Mutating a nanobody against a Flavobacterium Hpt domain

The target is an Hpt domain-containing protein from Flavobacterium sp.

Target sequence: MAINYNLAKVFALADGDTDFVLKIARIFVEDVPKDLKELEKAIKQKKYEEAFLFAHKIKPSLELFGMLITHDDIILIESWAQLKGKRKEIAATFDSIKIQIGKAIKEIKKDYSIQ

Starting nanobody, numbered sequentially: QVQLQESGGGLVQPGGSLRLSCAASGSIFSLNIAGWYRQAPGKQREPVAISSNKGVTLYAEPVKGRFTISRDNAQNKVYLQMNSLKPEDTAVYYCWLFDASTLEESWGQGTQVTVSS

Predicted starting complex, target first:
């Protein structure tokens, strides 16, 4: 039983197509960490437009994988970027996002035997 | 469906104060992230203050130190205390809420704030 993600929506759509579910899991594992690294870089450099874009790009994946608390944290990052905030205002929020996505990816890789 | 109703706007002289209130109602409601946006004539709607359900608050630079967002989760209300008001604060102020349980945002109808000498 997965603790850090939920693919119930994907399983309902797949209707027994396990290859479809595996494909979705591989895309998450491949793409989300790349976008998260770009988001981290943009936050450190106070590149607010890039931070908003990468947070916005990650958001649908968090919804699809049932990561609702992390999705809330991503919304807060988007708001921070629009407000052109200080890094200290969202440092803890971003650290939580990194931890939660990292835990989900580790669990997804184990559950679906992904390298 | 979450419904939002703002109140507390009006006409005030520069240096004055106003307190905006936003009441949230609906059959299923979760006040996760809430805030205030404003739209001045001829400008795009912009965020002013955002409050998370985890105690994080964010403010636009022009209002820092003058505006304070607060919330009353028991009454499903969010407030904006606006002090030291300036003519450039003149705008329609909108309550905004993001409900994490439905992944939907909601907007109030807006309340006019006019700061004029």
């Amino acid at each position: 039983m997965a603790i850090n993600y939920n693919l119930a929506k994907v399983f309902a759509l797949a209707d027994g197509d396990t290859d479809f579910v595996l494909k979705i899991a591989r895309i998450f594992v491949e793409d989300v960490p790349k976008d998260l690294k770009e988001l981290e870089k943009a936050i450190k450099q106070k590149k607010y437009e890039e931070a908003f874009l990468f947070a916005h790009k990650i958001k649908p994946s968090l919804e699809l994988f049932g990561m609702l608390i992390t999705h809330d944290d991503i919304i807060l990052i988007e708001s921070w970027a629009q407000l052109k905030g200080k890094r200290k205002e969202i440092a803890a929020t971003f650290d939580s996002i990194k931890i939660q996505i990292g835990k989900a990816i580790k669990e997804i890789k184990k559950d679906y035997s992904i390298q | 469906q979450v419904q939002l109703q703002e109140s507390g706007g009006g006409l005030v002289q520069p240096g004055g104060s106003l307190r905006l209130s936003c009441a949230a109602s609906g059959s299923i409601f979760s006040l996760n992230i809430a805030g205030w946006y404003r739209q001045a004539p001829g400008k795009q709607r912009e965020p002013v203050a955002i409050s998370s359900n985890k105690g994080v608050t964010l403010y636009a630079e022009p209002v820092k130190g003058r505006f304070t967002i607060s919330r009353d989760n028991a009454q499903n209300k969010v407030y904006l205390q606006m002090n030291s008001l300036k003519p450039e604060d003149t705008a329609v102020y909108y309550c905004w809420l993001f409900d994490a349980s439905t992944l939907e945002e909601s907007w109030g109808q807006g309340t006019q704030v006019t700061v004029s000498s």

All structures and binding effects described here are computed predictions, and none has been measured.

Round 1 makes A100K+L103V in the binder's CDR3, and the predicted effect is positive. A100 only grazes target L68 and D72, whereas lysine reaches D72 and forms a salt bridge. The shorter V103 keeps target E63 but gives up L68 and H71. Pairing opposite charges plausibly supplies the gain, though neither mutation is tested alone. This variant becomes the baseline.

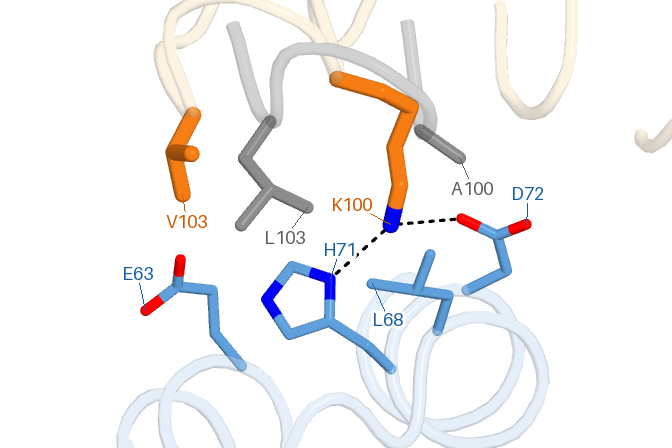
A100K and L103V near target E63, L68, H71 and D72, with old side chains gray, new ones orange and target residues blue. In every panel, a dashed line is a polar contact in that particular model; the discussion ignores those that don't recur across predictions.

Round 2 tries W96H+K100V, which the calculation disfavors. Valine is short and uncharged, so the salt bridge to target D72 disappears. Histidine also loses the light contact that binder W96 makes with target I75 and S79. Either loss could matter, and the baseline stays.

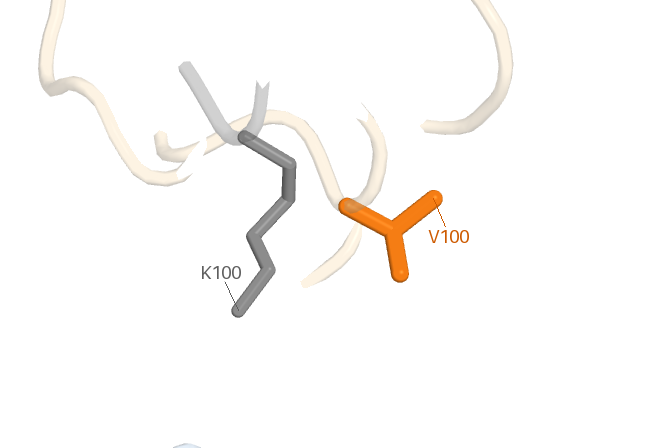
K100V, with the old binder laid onto the new pose and no target residue close enough to draw.

In round 3, L58K+K100G is predicted to be very harmful and is dropped. Binder L58, in CDR2, nestles among target L76, S79, W80, L83 and E89, a largely nonpolar patch that probably accommodates a charge poorly. Glycine meanwhile removes the side chain that pairs with target D72. The model finds no reliable binding arrangement, so new contacts cannot be described.

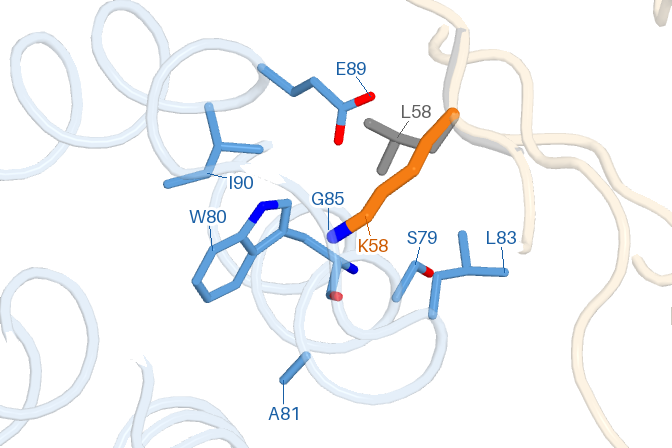
L58K laid onto the earlier design's pose, near target S79, W80, L83 and E89.

Round 4 substitutes L58Q+K100P. This variant is much less likely to bind, by the model, and is discarded without a trustworthy pose. Glutamine is neutral but still brings a polar group to target L76, W80 and L83. Proline cannot replace the salt bridge to target D72 and may also constrain CDR3.

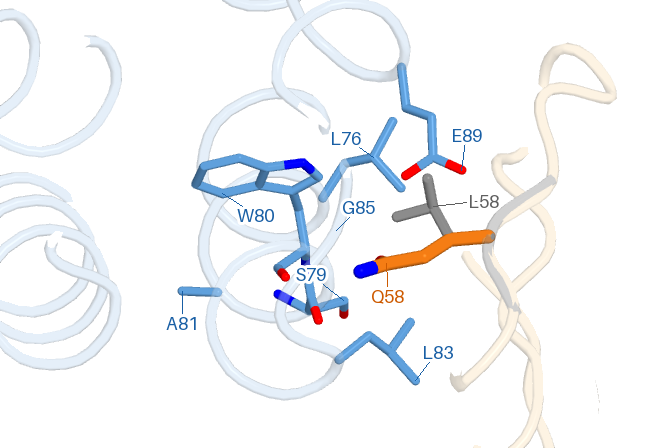
L58Q laid onto the earlier design's pose, near target L76, S79, W80 and L83.

Round 5 introduces Y59N+V103D, with a strongly negative predicted effect. Binder V103 rests against target E63, so aspartate could bring two negative charges together. Binder Y59 only brushes target L83, but its ring may help support CDR2. With no dependable pose to check these ideas, the baseline holds.

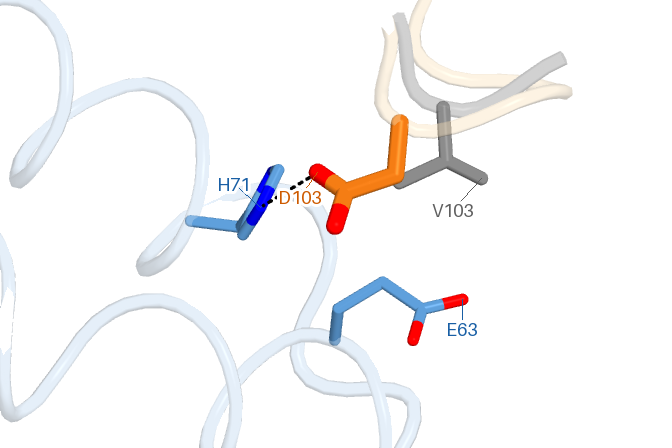
V103D beside target E63 and H71.

For round 6, I50L+Y59R+F98L is expected to hurt greatly. In the baseline, binder I50 lies against target S79, and binder F98 covers target H71 and I75. The leucines preserve nonpolar character but alter shape, while arginine puts a charge near target L83. The variant's placement is too uncertain to single out a cause, and it is set aside.

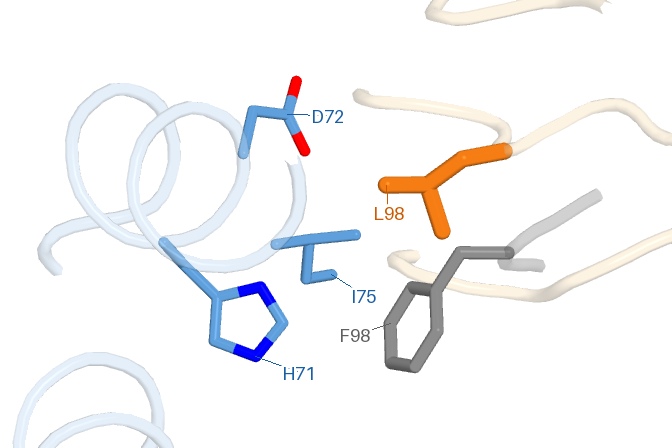
F98L beside target H71, D72 and I75.

Round 7 combines I33T+N53S+T57K, and the calculation favors it. Binder I33, in CDR1, offers only nonpolar contact with target I75. Threonine keeps that contact and adds hydrogen bonds to target D72, as does S53 in CDR2, where asparagine had no lasting contact. Both backbone and side chains take part. Position 57 stays clear of the target, so small hydroxyl groups meeting the carboxylate are the likeliest explanation. All three mutations enter the baseline.

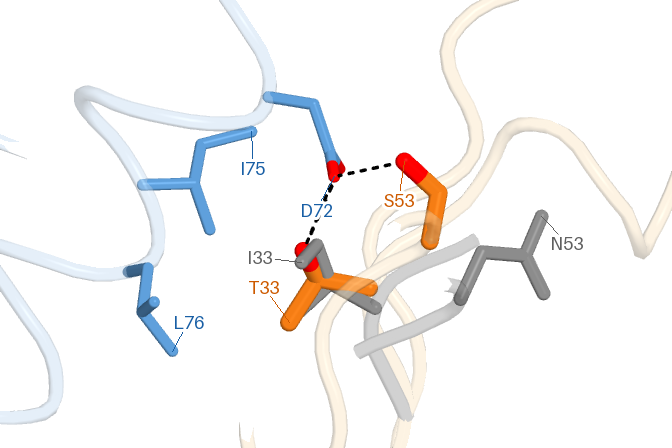
I33T and N53S near target D72, I75 and L76.

Round 8 makes the single mutation F98H, which is predicted to be helpful. Histidine retains the contact with target I75 and relinquishes H71, while binder W96 settles against I75 and binder V103 against H71. Backbone hydrogen bonds from binder T33 and S53 to target D72 are lost, so the contacts do not readily explain the gain. A smaller, more polar ring may suit the surroundings of D72. H98 is carried forward.

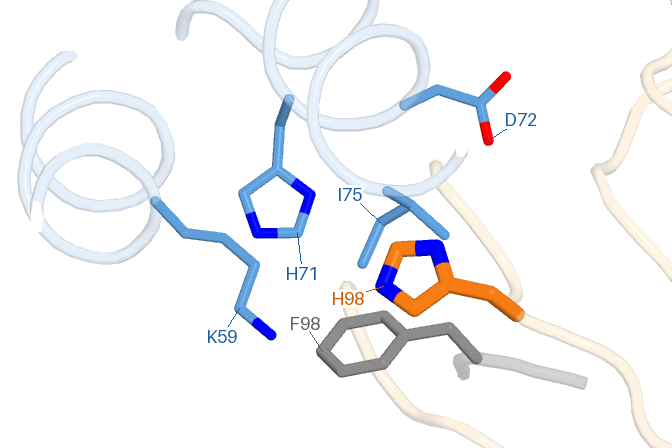
F98H near target K59, H71, D72 and I75.

With T33I+K54Y in round 9, the design is less likely to bind, by the model. Isoleucine touches target D72 and I75 but cannot make threonine's hydrogen bond to D72. Tyrosine forfeits the salt bridge between binder K54 and target D73 and finds no replacement. Both aspartates lose a polar partner, which probably explains the setback, and neither mutation is kept.

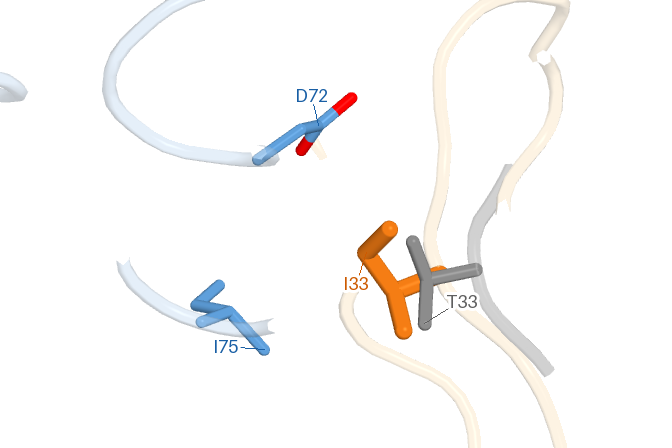
T33I beside target D72 and I75.

Round 10 tests V56I in CDR2, and the predicted effect is neutral. Isoleucine leans on target L76 just as valine does, so the extra carbon seems to add little. Binder S53 gains a hydrogen bond to target D72, while binder L58 loses contact with target S79. The baseline keeps valine.

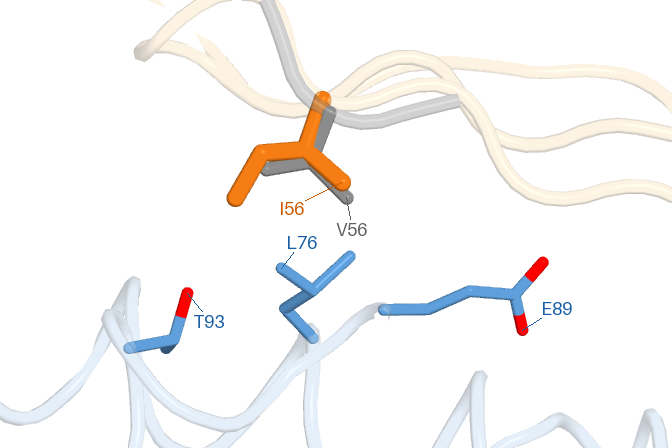
V56I near target L76, E89 and T93.

Round 11 pairs S53D+V56F and is strongly disfavored by the calculation. Aspartate places a negative charge close to target D72, and binder T33 loses its hydrogen bond there. Phenylalanine extends beyond target L76 to E89 and I90, but binder I50 and L58 lose contact with target S79 and L76, respectively. Repulsion and crowding may both contribute, and the pair is rejected.

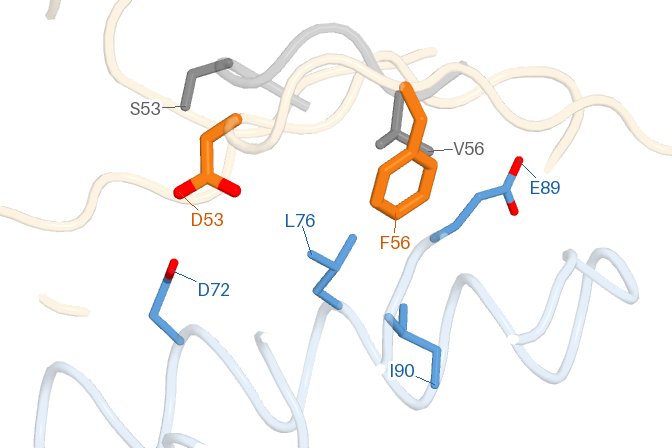
S53D and V56F near target D72, L76, E89 and I90, with the old binder laid onto the new pose.

In round 12, S101N+V103I is predicted to be harmless but no help. Binder residue 101 skims target L68 as either serine or asparagine, and I103 meets target E63 and H71 as valine does. This part of CDR3 appears to tolerate conservative substitutions. The baseline is unchanged.

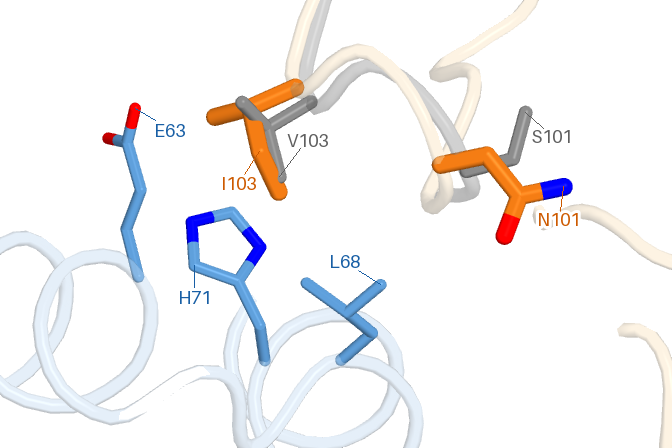
S101N and V103I near target E63, L68 and H71.

Round 13 applies T33N+I50L+K100Q, and the predicted effect is sharply negative. Asparagine preserves the hydrogen bond to target D72. Glutamine touches D72 as lysine does in this baseline, but lacks the complementary charge. L50 only grazes target L76 and S79, where isoleucine sits firmly against S79. These modest contact changes do not fully explain so large a drop, and the variant is dropped.

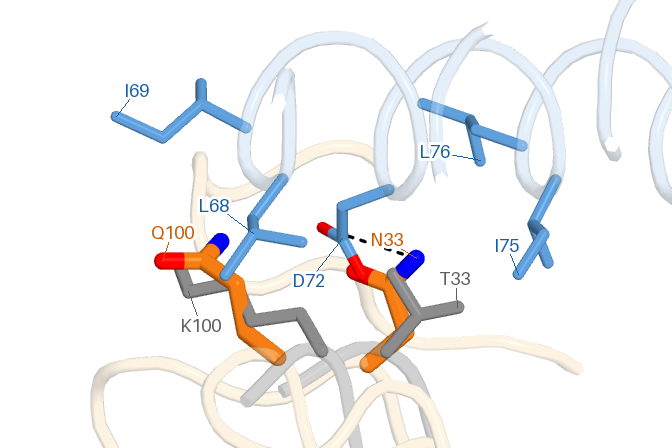
T33N and K100Q near target L68, I69, D72, I75 and L76.

Round 14 alters CDR2 with I50L+S52F+V56H, which is expected to hurt badly. Leucine again loosens the contact with target S79. F52 and H56 both lie against target L76, as their smaller predecessors do, but F52 also reaches target I75, which binder W96 no longer touches. The rings may crowd this surface, although I50L could be responsible instead. The baseline stands.

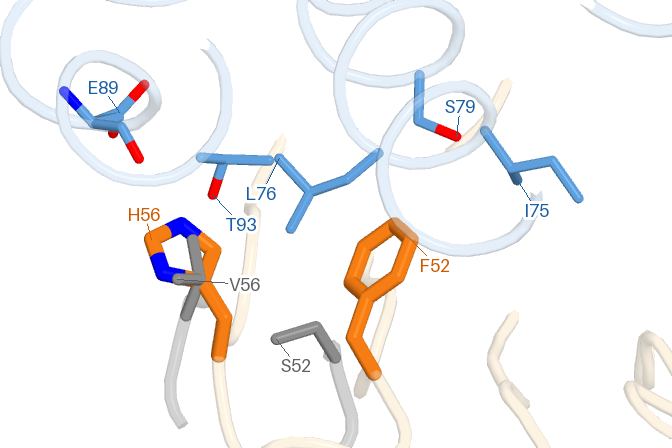
S52F and V56H near target I75, L76, S79, E89 and T93.

Round 15 brings S52A+L58P, making binding far less likely in the model. Alanine trims a side chain that touches target L76. Proline removes leucine's reach toward target W80 and L83 and may distort the binder's strand. No credible complex emerges, and both mutations are discarded.

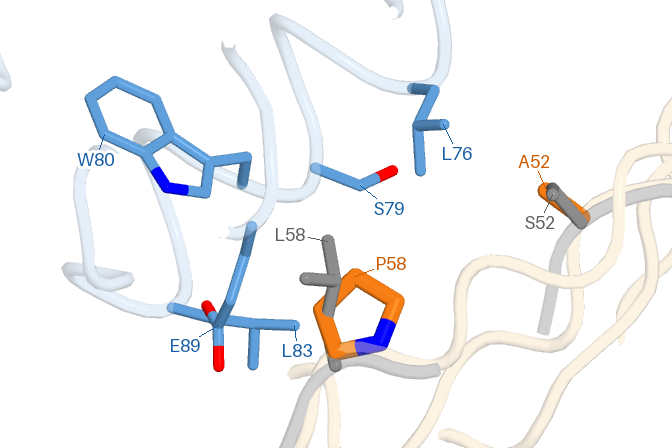
S52A and L58P near target L76, S79, W80, L83 and E89.

In round 16, T33A+Y59L is predicted to be severely harmful and is not adopted. Alanine lacks the hydroxyl that bonds to target D72, and leucine replaces the ring beside target L83. The pose is again unreliable. Every replacement of binder Y59 accompanies a large decline, hinting at a structural role, though each comes with other mutations.

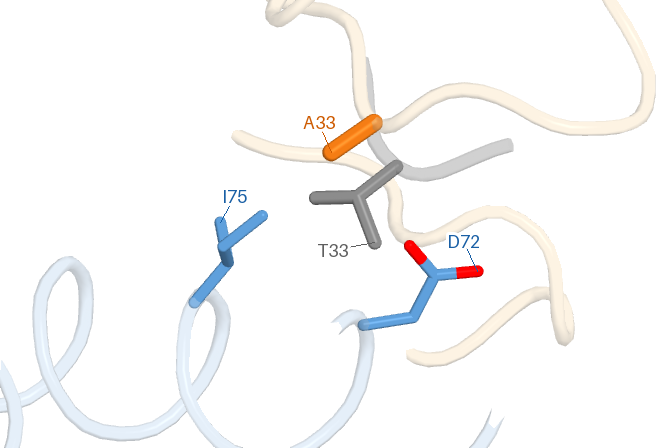
T33A beside target D72 and I75.

Round 17 shrinks two CDR1 residues with F29V+L31G, and this is expected to help. Neither position makes sustained contact with the target before or after, but binder S53 gains a hydrogen bond to target D72. The benefit may be indirect, through a change in loop shape. This variant becomes the baseline.

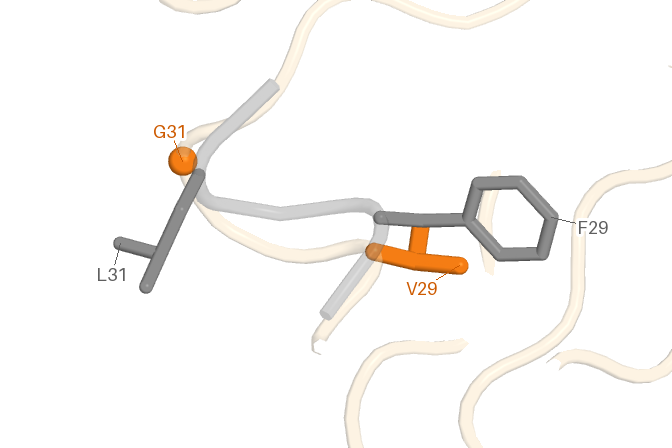
F29V and L31G, with no target residue close enough to draw.

Round 18 makes T33I+I50T, with a negative predicted effect. T50 stays against target S79 and adds a hydrogen bond to it. I33, however, trades threonine's hydrogen bond to target D72 for nonpolar contact with I75 and L76, and binder V103 loses target H71. As in round 9, giving up the hydroxyl at 33 is a plausible cause. The baseline is retained.

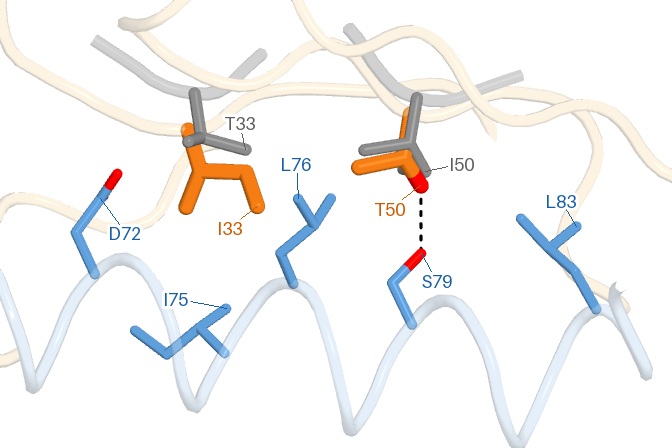
T33I and I50T near target D72, I75, L76, S79 and L83.

The best design overall is the round 17 baseline, carrying F29V+L31G+I33T+N53S+T57K+F98H+A100K+L103V. The calculation favors it strongly over the start and models its interface with confidence.

Final sequence: QVQLQESGGGLVQPGGSLRLSCAASGSIVSGNTAGWYRQAPGKQREPVAISSSKGVKLYAEPVKGRFTISRDNAQNKVYLQMNSLKPEDTAVYYCWLHDKSTVEESWGQGTQVTVSS

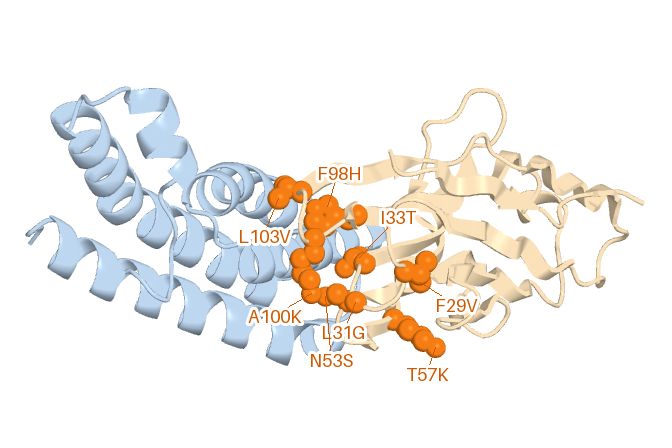
The final complex, with the target pale blue, the binder pale orange and side chains that differ from the start as orange spheres.

The predictions favor a binder that surrounds the target's acidic D72 and D73 with hydrogen bond donors and positive charge. In the final model, binder T33, S53 and H98 hydrogen bond to D72, K100 lies against it, and K54 forms a salt bridge with D73. Beside this polar cluster, the model prefers close nonpolar contact: binder L58 against target L76, W80 and L83, I50 against S79, W96 and H98 against I75, and framework P47 against Q82 and L83. Compact side chains suit binder positions 52 and 56 beside target L76, and valine or isoleucine serves at 56 and at 103, next to target E63 and H71. Smaller residues at binder positions 29 and 31 are also favored as a pair.

The predictions argue against acidic side chains facing target D72 or E63, polar residues or proline at binder position 58, rings at 52 or 56, leucine at 50, and replacing T33, Y59 or K100. These cautions come from combined mutations, so each is less certain than the overall preference for polar partners at the aspartates and a snug nonpolar fit beside them.